The target is an alpha/beta fold hydrolase from Sphaerobacter thermophilus, possibly a single domain of the protein.

Target sequence: MGHYTQFFTTPDGIRIAYATLGQGLPLIYVPPFLSHLTLKWESPWFRSLNEALAAHFTLIRYDRYGCGLSDRNRTDFSYDVDVRILAALVDHLRLRRFALLGISDGGPVAVHYAVQHPRRVSHLLLYSFNCKAWDPTPTVELLLQLMRADWRVGVNGR

Starting antibody Fv, numbered sequentially along each chain: VH: EVQLVESGGGLVQPGGSLRLSCAASGFTISDVDMHWVRQAPGKGLEWVASIYAYSGDTSYADSVKGRFTISADTSKNTAYLQMNSLRAEDTAVYYCARDSDDPEIEDFIEYWGQGTLVTVSS VL: DIQMTQSPSSLSASVGDRVTITCRASQSVYIQLAWYQQKPGKAPKLLIYSATSLLSGVPSRFSGSRSGTDFTLTISSLQPEDFATYYCQQSQFLPETFGQGTKVEIK

This is the structural model for those sequences.
Amino acid sequence: MGHYTQFFTTPDGIRIAYATLGQGLPLIYVPPFLSHLTLKWESPWFRSLNEALAAHFTLIRYDRYGCGLSDRNRTDFSYDVDVRILAALVDHLRLRRFALLGISDGGPVAVHYAVQHPRRVSHLLLYSFNCKAWDPTPTVELLLQLMRADWRVGVNGR
Amino acid sequence: EVQLVESGGGLVQPGGSLRLSCAASGFTISDVDMHWVRQAPGKGLEWVASIYAYSGDTSYADSVKGRFTISADTSKNTAYLQMNSLRAEDTAVYYCARDSDDPEIEDFIEYWGQGTLVTVSS
Amino acid sequence: DIQMTQSPSSLSASVGDRVTITCRASQSVYIQLAWYQQKPGKAPKLLIYSATSLLSGVPSRFSGSRSGTDFTLTISSLQPEDFATYYCQQSQFLPETFGQGTKVEIK
């Protein structure tokens, strides 16, 4: 299964790195601030999580502004900037509707986006990661069951 | 009963402007996505623009970006398409449409108006 | 933009015939595909959503299927009221795009 880093430039001129994997319902993974697409892929645990998600979704990952392979010249760290970057990624990919998965401090970015664009977000999933589980497959299966059982999980809830 | 009634079509010269209206009844337009879809004479369907009035989100086909503006007036339960800098290739029947209100079908257009003809000719 | 290529562009068939119309997406649109029927002078009507699901009130002779990027609308036993033009539409990506249409004529 191939994994390629791609880039786009936001209307504000900020260069953002992203990667897509799999086919299915589009799911955008909003990472914790300290992220790196390539370095995290070399982790066996992180690769297993991504592969489990990509078995059921078109998984989209990116490096936030100021992190990883994205531009590093950030001086404004407000959530408004992070939401604008996410919106620019959505527009670049031309996604009409998609799920959002917010991890750790990526959660507030996902929530702010969903409040501003409720018809673009099919599901809002918030997950506080802990080191309790090494195999992500059961977590992904539970997420799928929850999404099938409640396709209308409010834009402000989970 | 869901009803969508378009108006405002007519003959206009190239470079001119028209404003289309879509009066909605049987539902609240801020609850759903509203769309304009056009069909040139003897041709197929082309999506033009969408609005979700609750959030103000809009989207446009590349062929009309910068020239057309979709809007809504929730107090009148009416959607609009402001068409500026009209060209001959904009000649079409313009349909107002909305998504299904069924959660399982909401990504798909279910309800359509009768259409209003816009002719752009010198 | 996602190109939706329909075939055939037109066909003629007799009442009772099985009719098959295909639509190919230029890239994966997953199951986000609808089929519409349009009669002359009328607005389109939704028949099939999510590639295979029949809208309530649509006759069971209509069915949809998907194989990768290829989608099929089937009318199992053509009726006189099925004379129309049929369109597919993808809704996975913006802009939402339609196929060019398939005109079905009843002999």

All structures and binding effects described here come from computation, and none is an experimental measurement.

The first step combines heavy-chain Y52H with light-chain P95F, and the pair is predicted to bind worse than the starting design. Heavy-chain Tyr52, in CDR-H2, rests against the target's Pro118 and Arg119, while the smaller histidine keeps only Arg119. In CDR-L3, phenylalanine leans on the target's Arg94, which the proline only grazed. Added contacts, including a salt bridge from heavy-chain Asp33 to target Arg96, do not rescue the pair, and either mutation could be responsible. The starting design remains the parent, the best so far on which the next step builds.

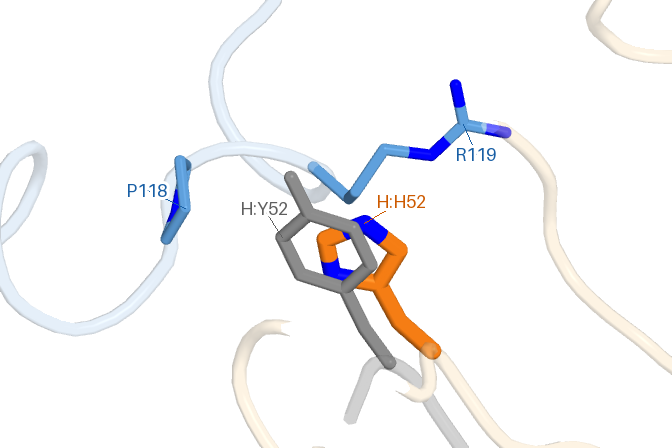
Heavy-chain Y52H beside target Pro118 and Arg119, with the old side chain in gray, the new one in orange and target residues in blue. The close-ups each come from a single predicted structure, whose polar contacts are dashed; some don't hold up in repeat predictions, and the text doesn't count them.

Light-chain Y30H leaves predicted binding about the same. This CDR-L1 position lies against Gly24 and Leu25 in a target loop, and histidine covers both just as tyrosine does. A smaller flat ring seems to be enough here, but it brings no advantage, so the parent keeps Tyr30.

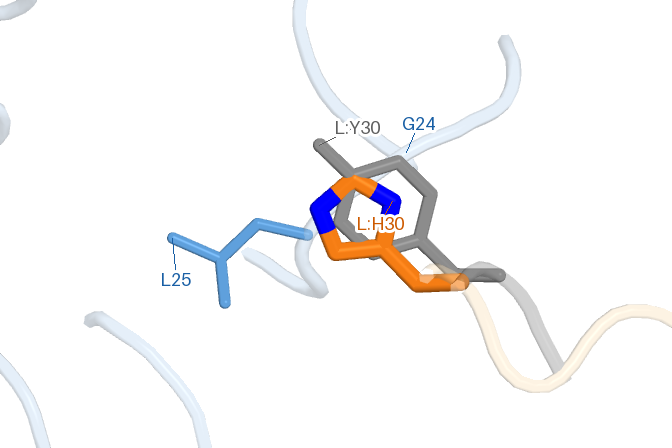
Light-chain Y30H next to target Gly24 and Leu25.

With light-chain S91T and Q92L together, the design is predicted to bind better. Both sit in CDR-L3. Threonine, like the serine before it, only brushes the target's Arg96. Leucine retains glutamine's contact with target Pro26 and its main-chain hydrogen bond to Arg96. A nonpolar side chain may suit the proline ring better than an amide does, though the step cannot separate the two mutations. The gain comes even as heavy-chain Glu106 loses its packing against target Arg97 and heavy-chain Asp107 loses a backbone hydrogen bond with Arg96. Both mutations join the parent.

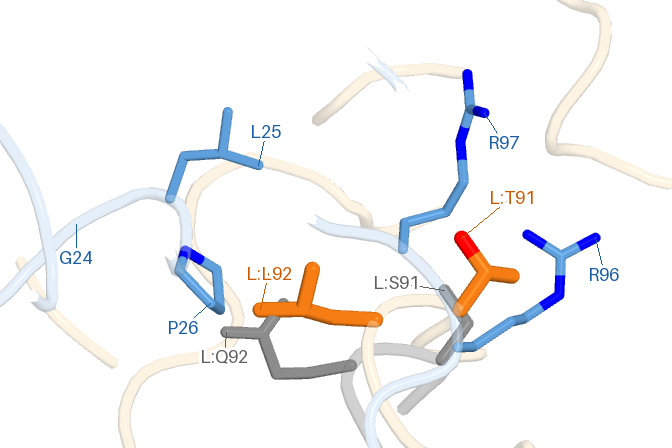
Light-chain S91T and Q92L with target Gly24, Leu25, Pro26, Arg96 and Arg97.

Next comes light-chain T91I, which is predicted to bind worse. Isoleucine makes the same glancing contact with target Arg96 as threonine, so the contacts do not explain the drop. The extra bulk or the missing hydroxyl could matter. Thr91 stays.

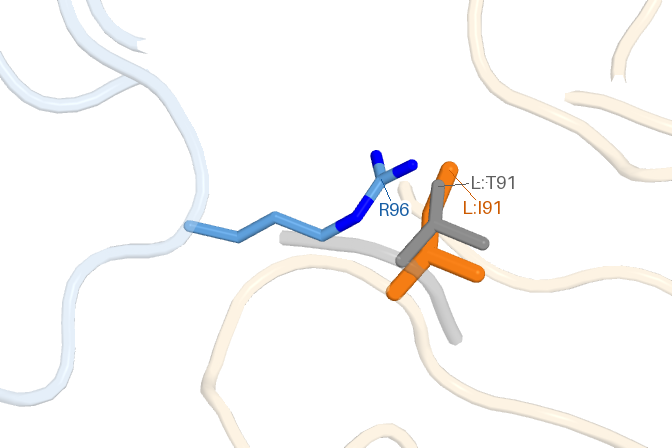
Light-chain T91I near target Arg96.

Light-chain P95L is predicted to bind far worse than the parent. Leucine packs against target Arg94 more fully than proline does. Meanwhile heavy-chain Asp107 trades its salt bridge with target Arg96 for a backbone hydrogen bond, and heavy-chain Glu106 settles back against target Arg97. Proline restricts the backbone and often sets the shape of CDR-L3 at this position, so its likely value lies in holding the loop, a job that a closer side-chain contact cannot replace. The mutation is dropped.

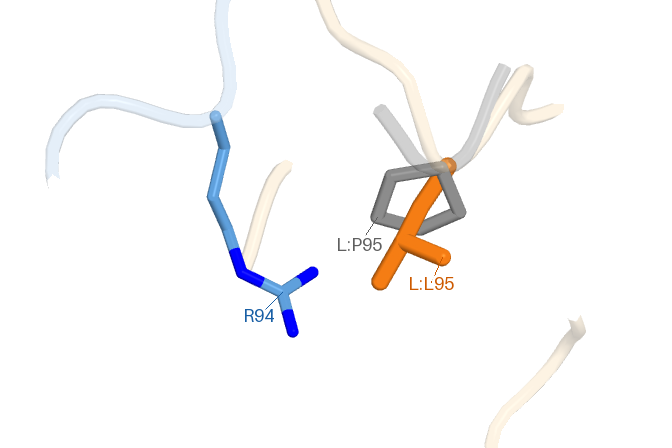
Light-chain P95L beside target Arg94.

Pairing light-chain T91V with F93L gives a design predicted to bind worse. Valine presses more closely on target Arg96, but Leu93 reaches only target Leu95, where phenylalanine in this parent also covers Arg94. Light-chain Leu92 loses its main-chain hydrogen bond to Arg96, and heavy-chain Asp99 loses its salt bridge to the same residue. Smaller gains elsewhere apparently fail to compensate. The blame cannot be divided, although the result fits the earlier hint that position 91 prefers a hydroxyl. Neither mutation is kept.

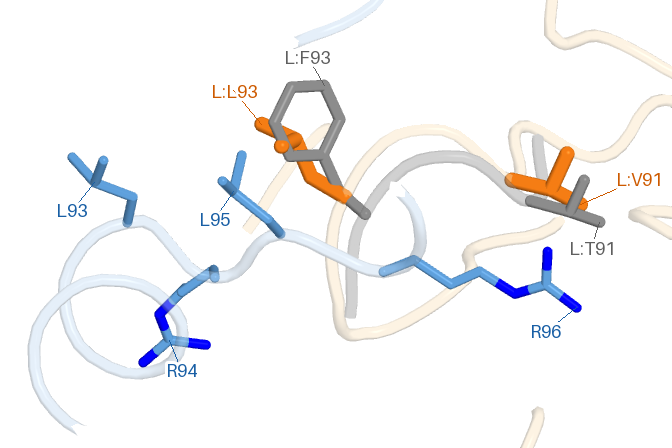
Light-chain T91V and F93L along target Leu93, Arg94, Leu95 and Arg96.

Heavy-chain P103S makes little difference to predicted binding. The CDR-H3 proline barely reaches target Arg152, whereas serine lies against target Val155. Heavy-chain Asp107 also picks up a backbone hydrogen bond with target Arg96, and light-chain Gln32 meets target Leu25. These additions bring no clear benefit, and the parent retains Pro103.

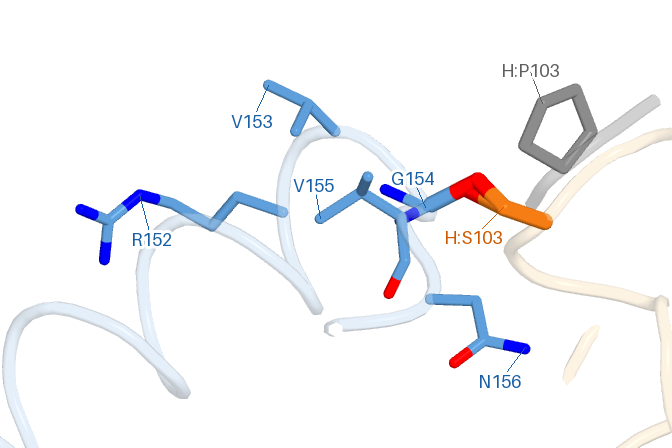
Heavy-chain P103S beside the target stretch from Arg152 to Asn156.

Changing light-chain Phe93 alone, with F93H, yields a variant predicted to bind worse. Histidine forms a hydrogen bond to the backbone of target Arg94 but gives up phenylalanine's packing against Arg94 and Leu95. Together with the earlier leucine variant, this suggests that a broad, nonpolar ring serves the site better than a smaller or more polar side chain. Phe93 remains.

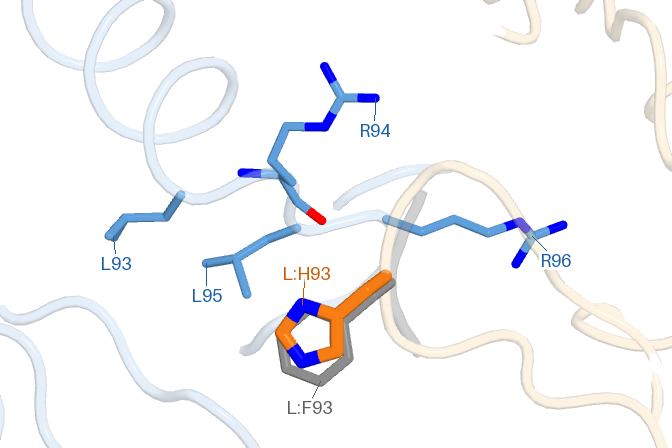
Light-chain F93H with target Leu93, Arg94, Leu95 and Arg96.

The heavy-chain mutation D99N is predicted to bind better. Asp99, in CDR-H3, forms salt bridges with target Arg96 and Arg119, and the neutral asparagine only skims them. Heavy-chain Asp107 also loses its salt bridge with Arg96, while heavy-chain Glu106 gains a backbone hydrogen bond with Arg119. The contacts alone would hardly suggest an improvement. One possibility is that this part of the antibody is crowded with acidic groups, so removing a charge eases repulsion or the cost of shedding water. Asn99 is carried forward.

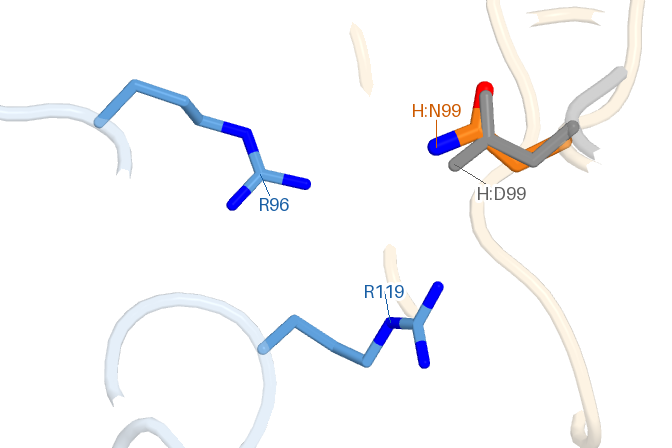
Heavy-chain D99N with target Arg96 and Arg119.

When heavy-chain S100G is combined with light-chain P95I, the design is predicted to bind far worse. Neither serine nor glycine at position 100 makes a lasting contact with the target, and isoleucine loses even proline's light touch on target Arg94. Heavy-chain Asp62 loses its salt bridge to Arg94, light-chain Leu92 loses a main-chain hydrogen bond to target Arg97, and the packing of heavy-chain Asp107 shifts from Arg97 to Arg96. Glycine may loosen CDR-H3, but every replacement of Pro95 so far has come with a loss, making the proline a plausible cause. The parent is unchanged.

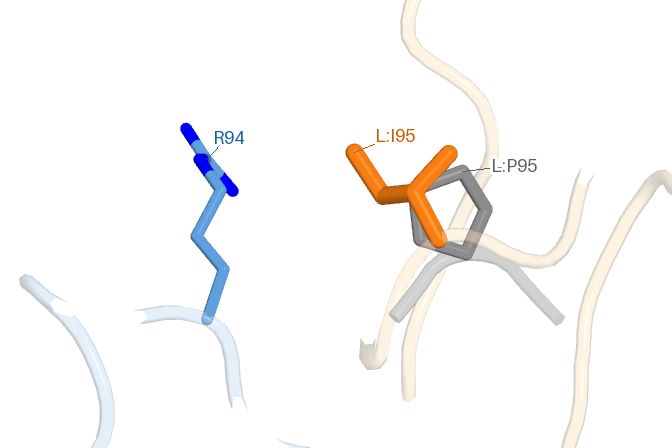
Light-chain P95I near target Arg94.

Light-chain Y30R is also predicted to bind far worse. Arginine still lies against target Gly24 and Leu25, so the contacts offer no explanation. Since histidine is tolerated, the site may want a flat ring, or a full positive charge may be unwelcome near so many target arginines. Tyr30 is retained.

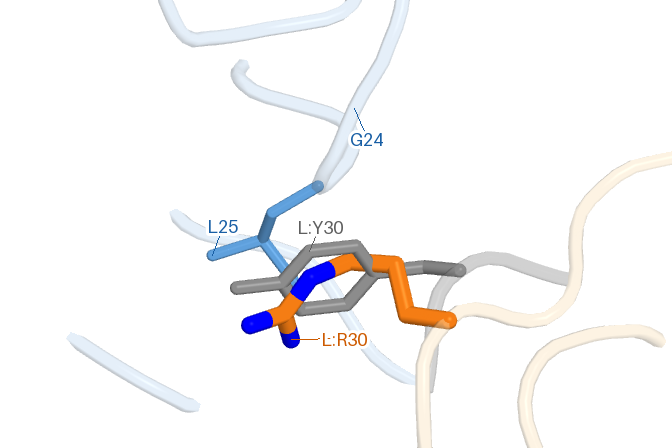
Light-chain Y30R against target Gly24 and Leu25.

In CDR-L1, light-chain Q32M produces a design predicted to bind better. Glutamine hardly meets target Arg97, while methionine packs against it. Arginine has a hydrocarbon stalk beneath its charged tip, and a flexible nonpolar side chain may fit well along it. Around target Arg96, heavy-chain Asp107 gains packing and recovers its salt bridge, and light-chain Thr91 gains a backbone hydrogen bond, though heavy-chain Asp33 loses its salt bridge there. Met32 becomes part of the parent.

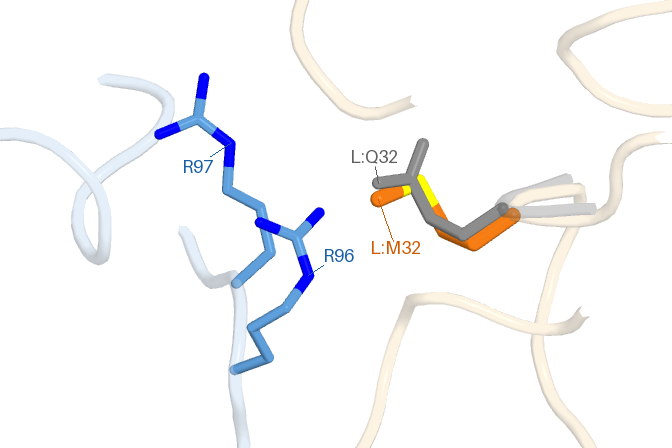
Light-chain Q32M beside target Arg96 and Arg97.

Heavy-chain D107E keeps the negative charge and is predicted to bind far worse. Asp107, in CDR-H3, packs against and forms salt bridges with both target Arg96 and Arg97. Glutamate holds on to Arg97 but has only a backbone hydrogen bond with Arg96, and light-chain Met32 loses its packing on Arg97. The added methylene probably puts the carboxylate out of place for engaging both arginines. The parent keeps Asp107.

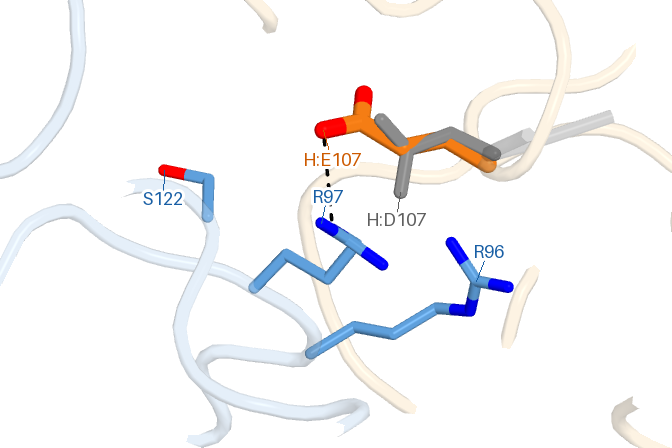
Heavy-chain D107E with target Arg96, Arg97 and Ser122.

With heavy-chain Y52W, the antibody is predicted to bind worse. Tryptophan, like histidine earlier, keeps target Arg119 and loses Pro118. Its CDR-H2 neighbors suffer too: Ser55 comes away from Pro118, and Asp57 loses its hydrogen bond and packing with target His117. The larger ring may push the loop off this patch, and Tyr52 stays.

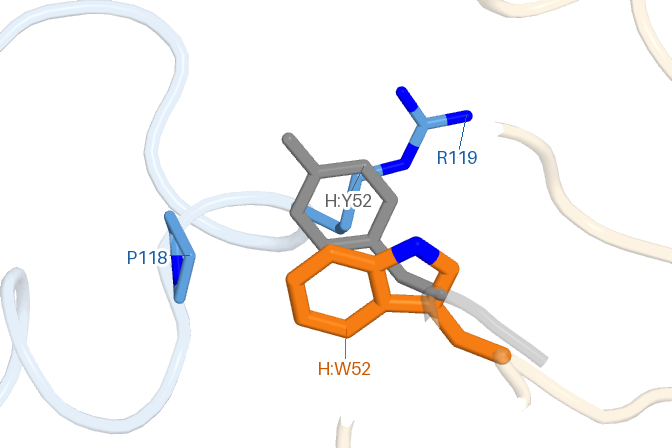
Heavy-chain Y52W beside target Pro118 and Arg119.

The best design overall carries heavy-chain D99N and light-chain Q32M, S91T and Q92L. It is predicted to bind far better than the starting antibody, and its interface is modelled with confidence.

Final sequence: VH: EVQLVESGGGLVQPGGSLRLSCAASGFTISDVDMHWVRQAPGKGLEWVASIYAYSGDTSYADSVKGRFTISADTSKNTAYLQMNSLRAEDTAVYYCARNSDDPEIEDFIEYWGQGTLVTVSS VL: DIQMTQSPSSLSASVGDRVTITCRASQSVYIMLAWYQQKPGKAPKLLIYSATSLLSGVPSRFSGSRSGTDFTLTISSLQPEDFATYYCQQTLFLPETFGQGTKVEIK

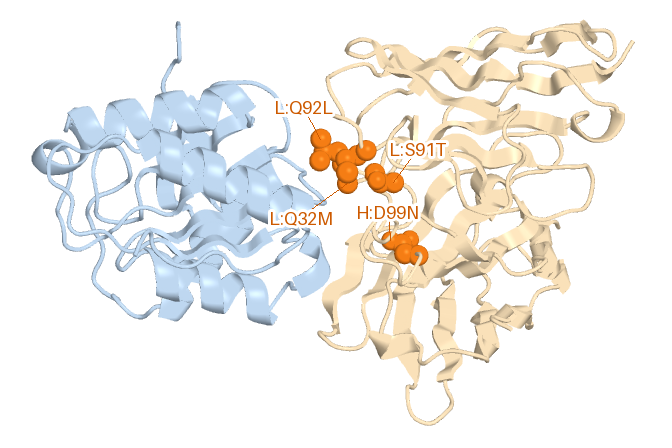
The final complex, with the target in pale blue, the antibody in pale orange and side chains that differ from the start as orange spheres.

For this target, the predictions favor a binder that grips the loop from Arg94 to Arg97 and the patch from His117 to Arg119. Well-placed acids meet the arginines: heavy-chain Asp62 and light-chain Asp1 at Arg94, light-chain Glu96 at Arg96, heavy-chain Asp107 at Arg96 and Arg97, heavy-chain Glu106 at Arg97 and Arg119, and heavy-chain Asp33 at Arg119. More charge is not always better, since heavy-chain position 99 fares better as neutral asparagine.

Around those charges, the predictions favor nonpolar packing: light-chain Met32 on target Arg97, Phe93 on target Leu95, and Leu92 on target Pro26, the last tested only alongside Thr91. Light-chain Leu92 and Leu94 also bind the target loop through main-chain hydrogen bonds. Tyrosine suits heavy-chain position 52, over target Pro118 and Arg119, and either tyrosine or histidine suits light-chain position 30. The changes to avoid are replacing light-chain Pro95, lengthening heavy-chain Asp107, putting arginine at light-chain position 30, and swapping light-chain Thr91 or Phe93 for the alternatives tried here.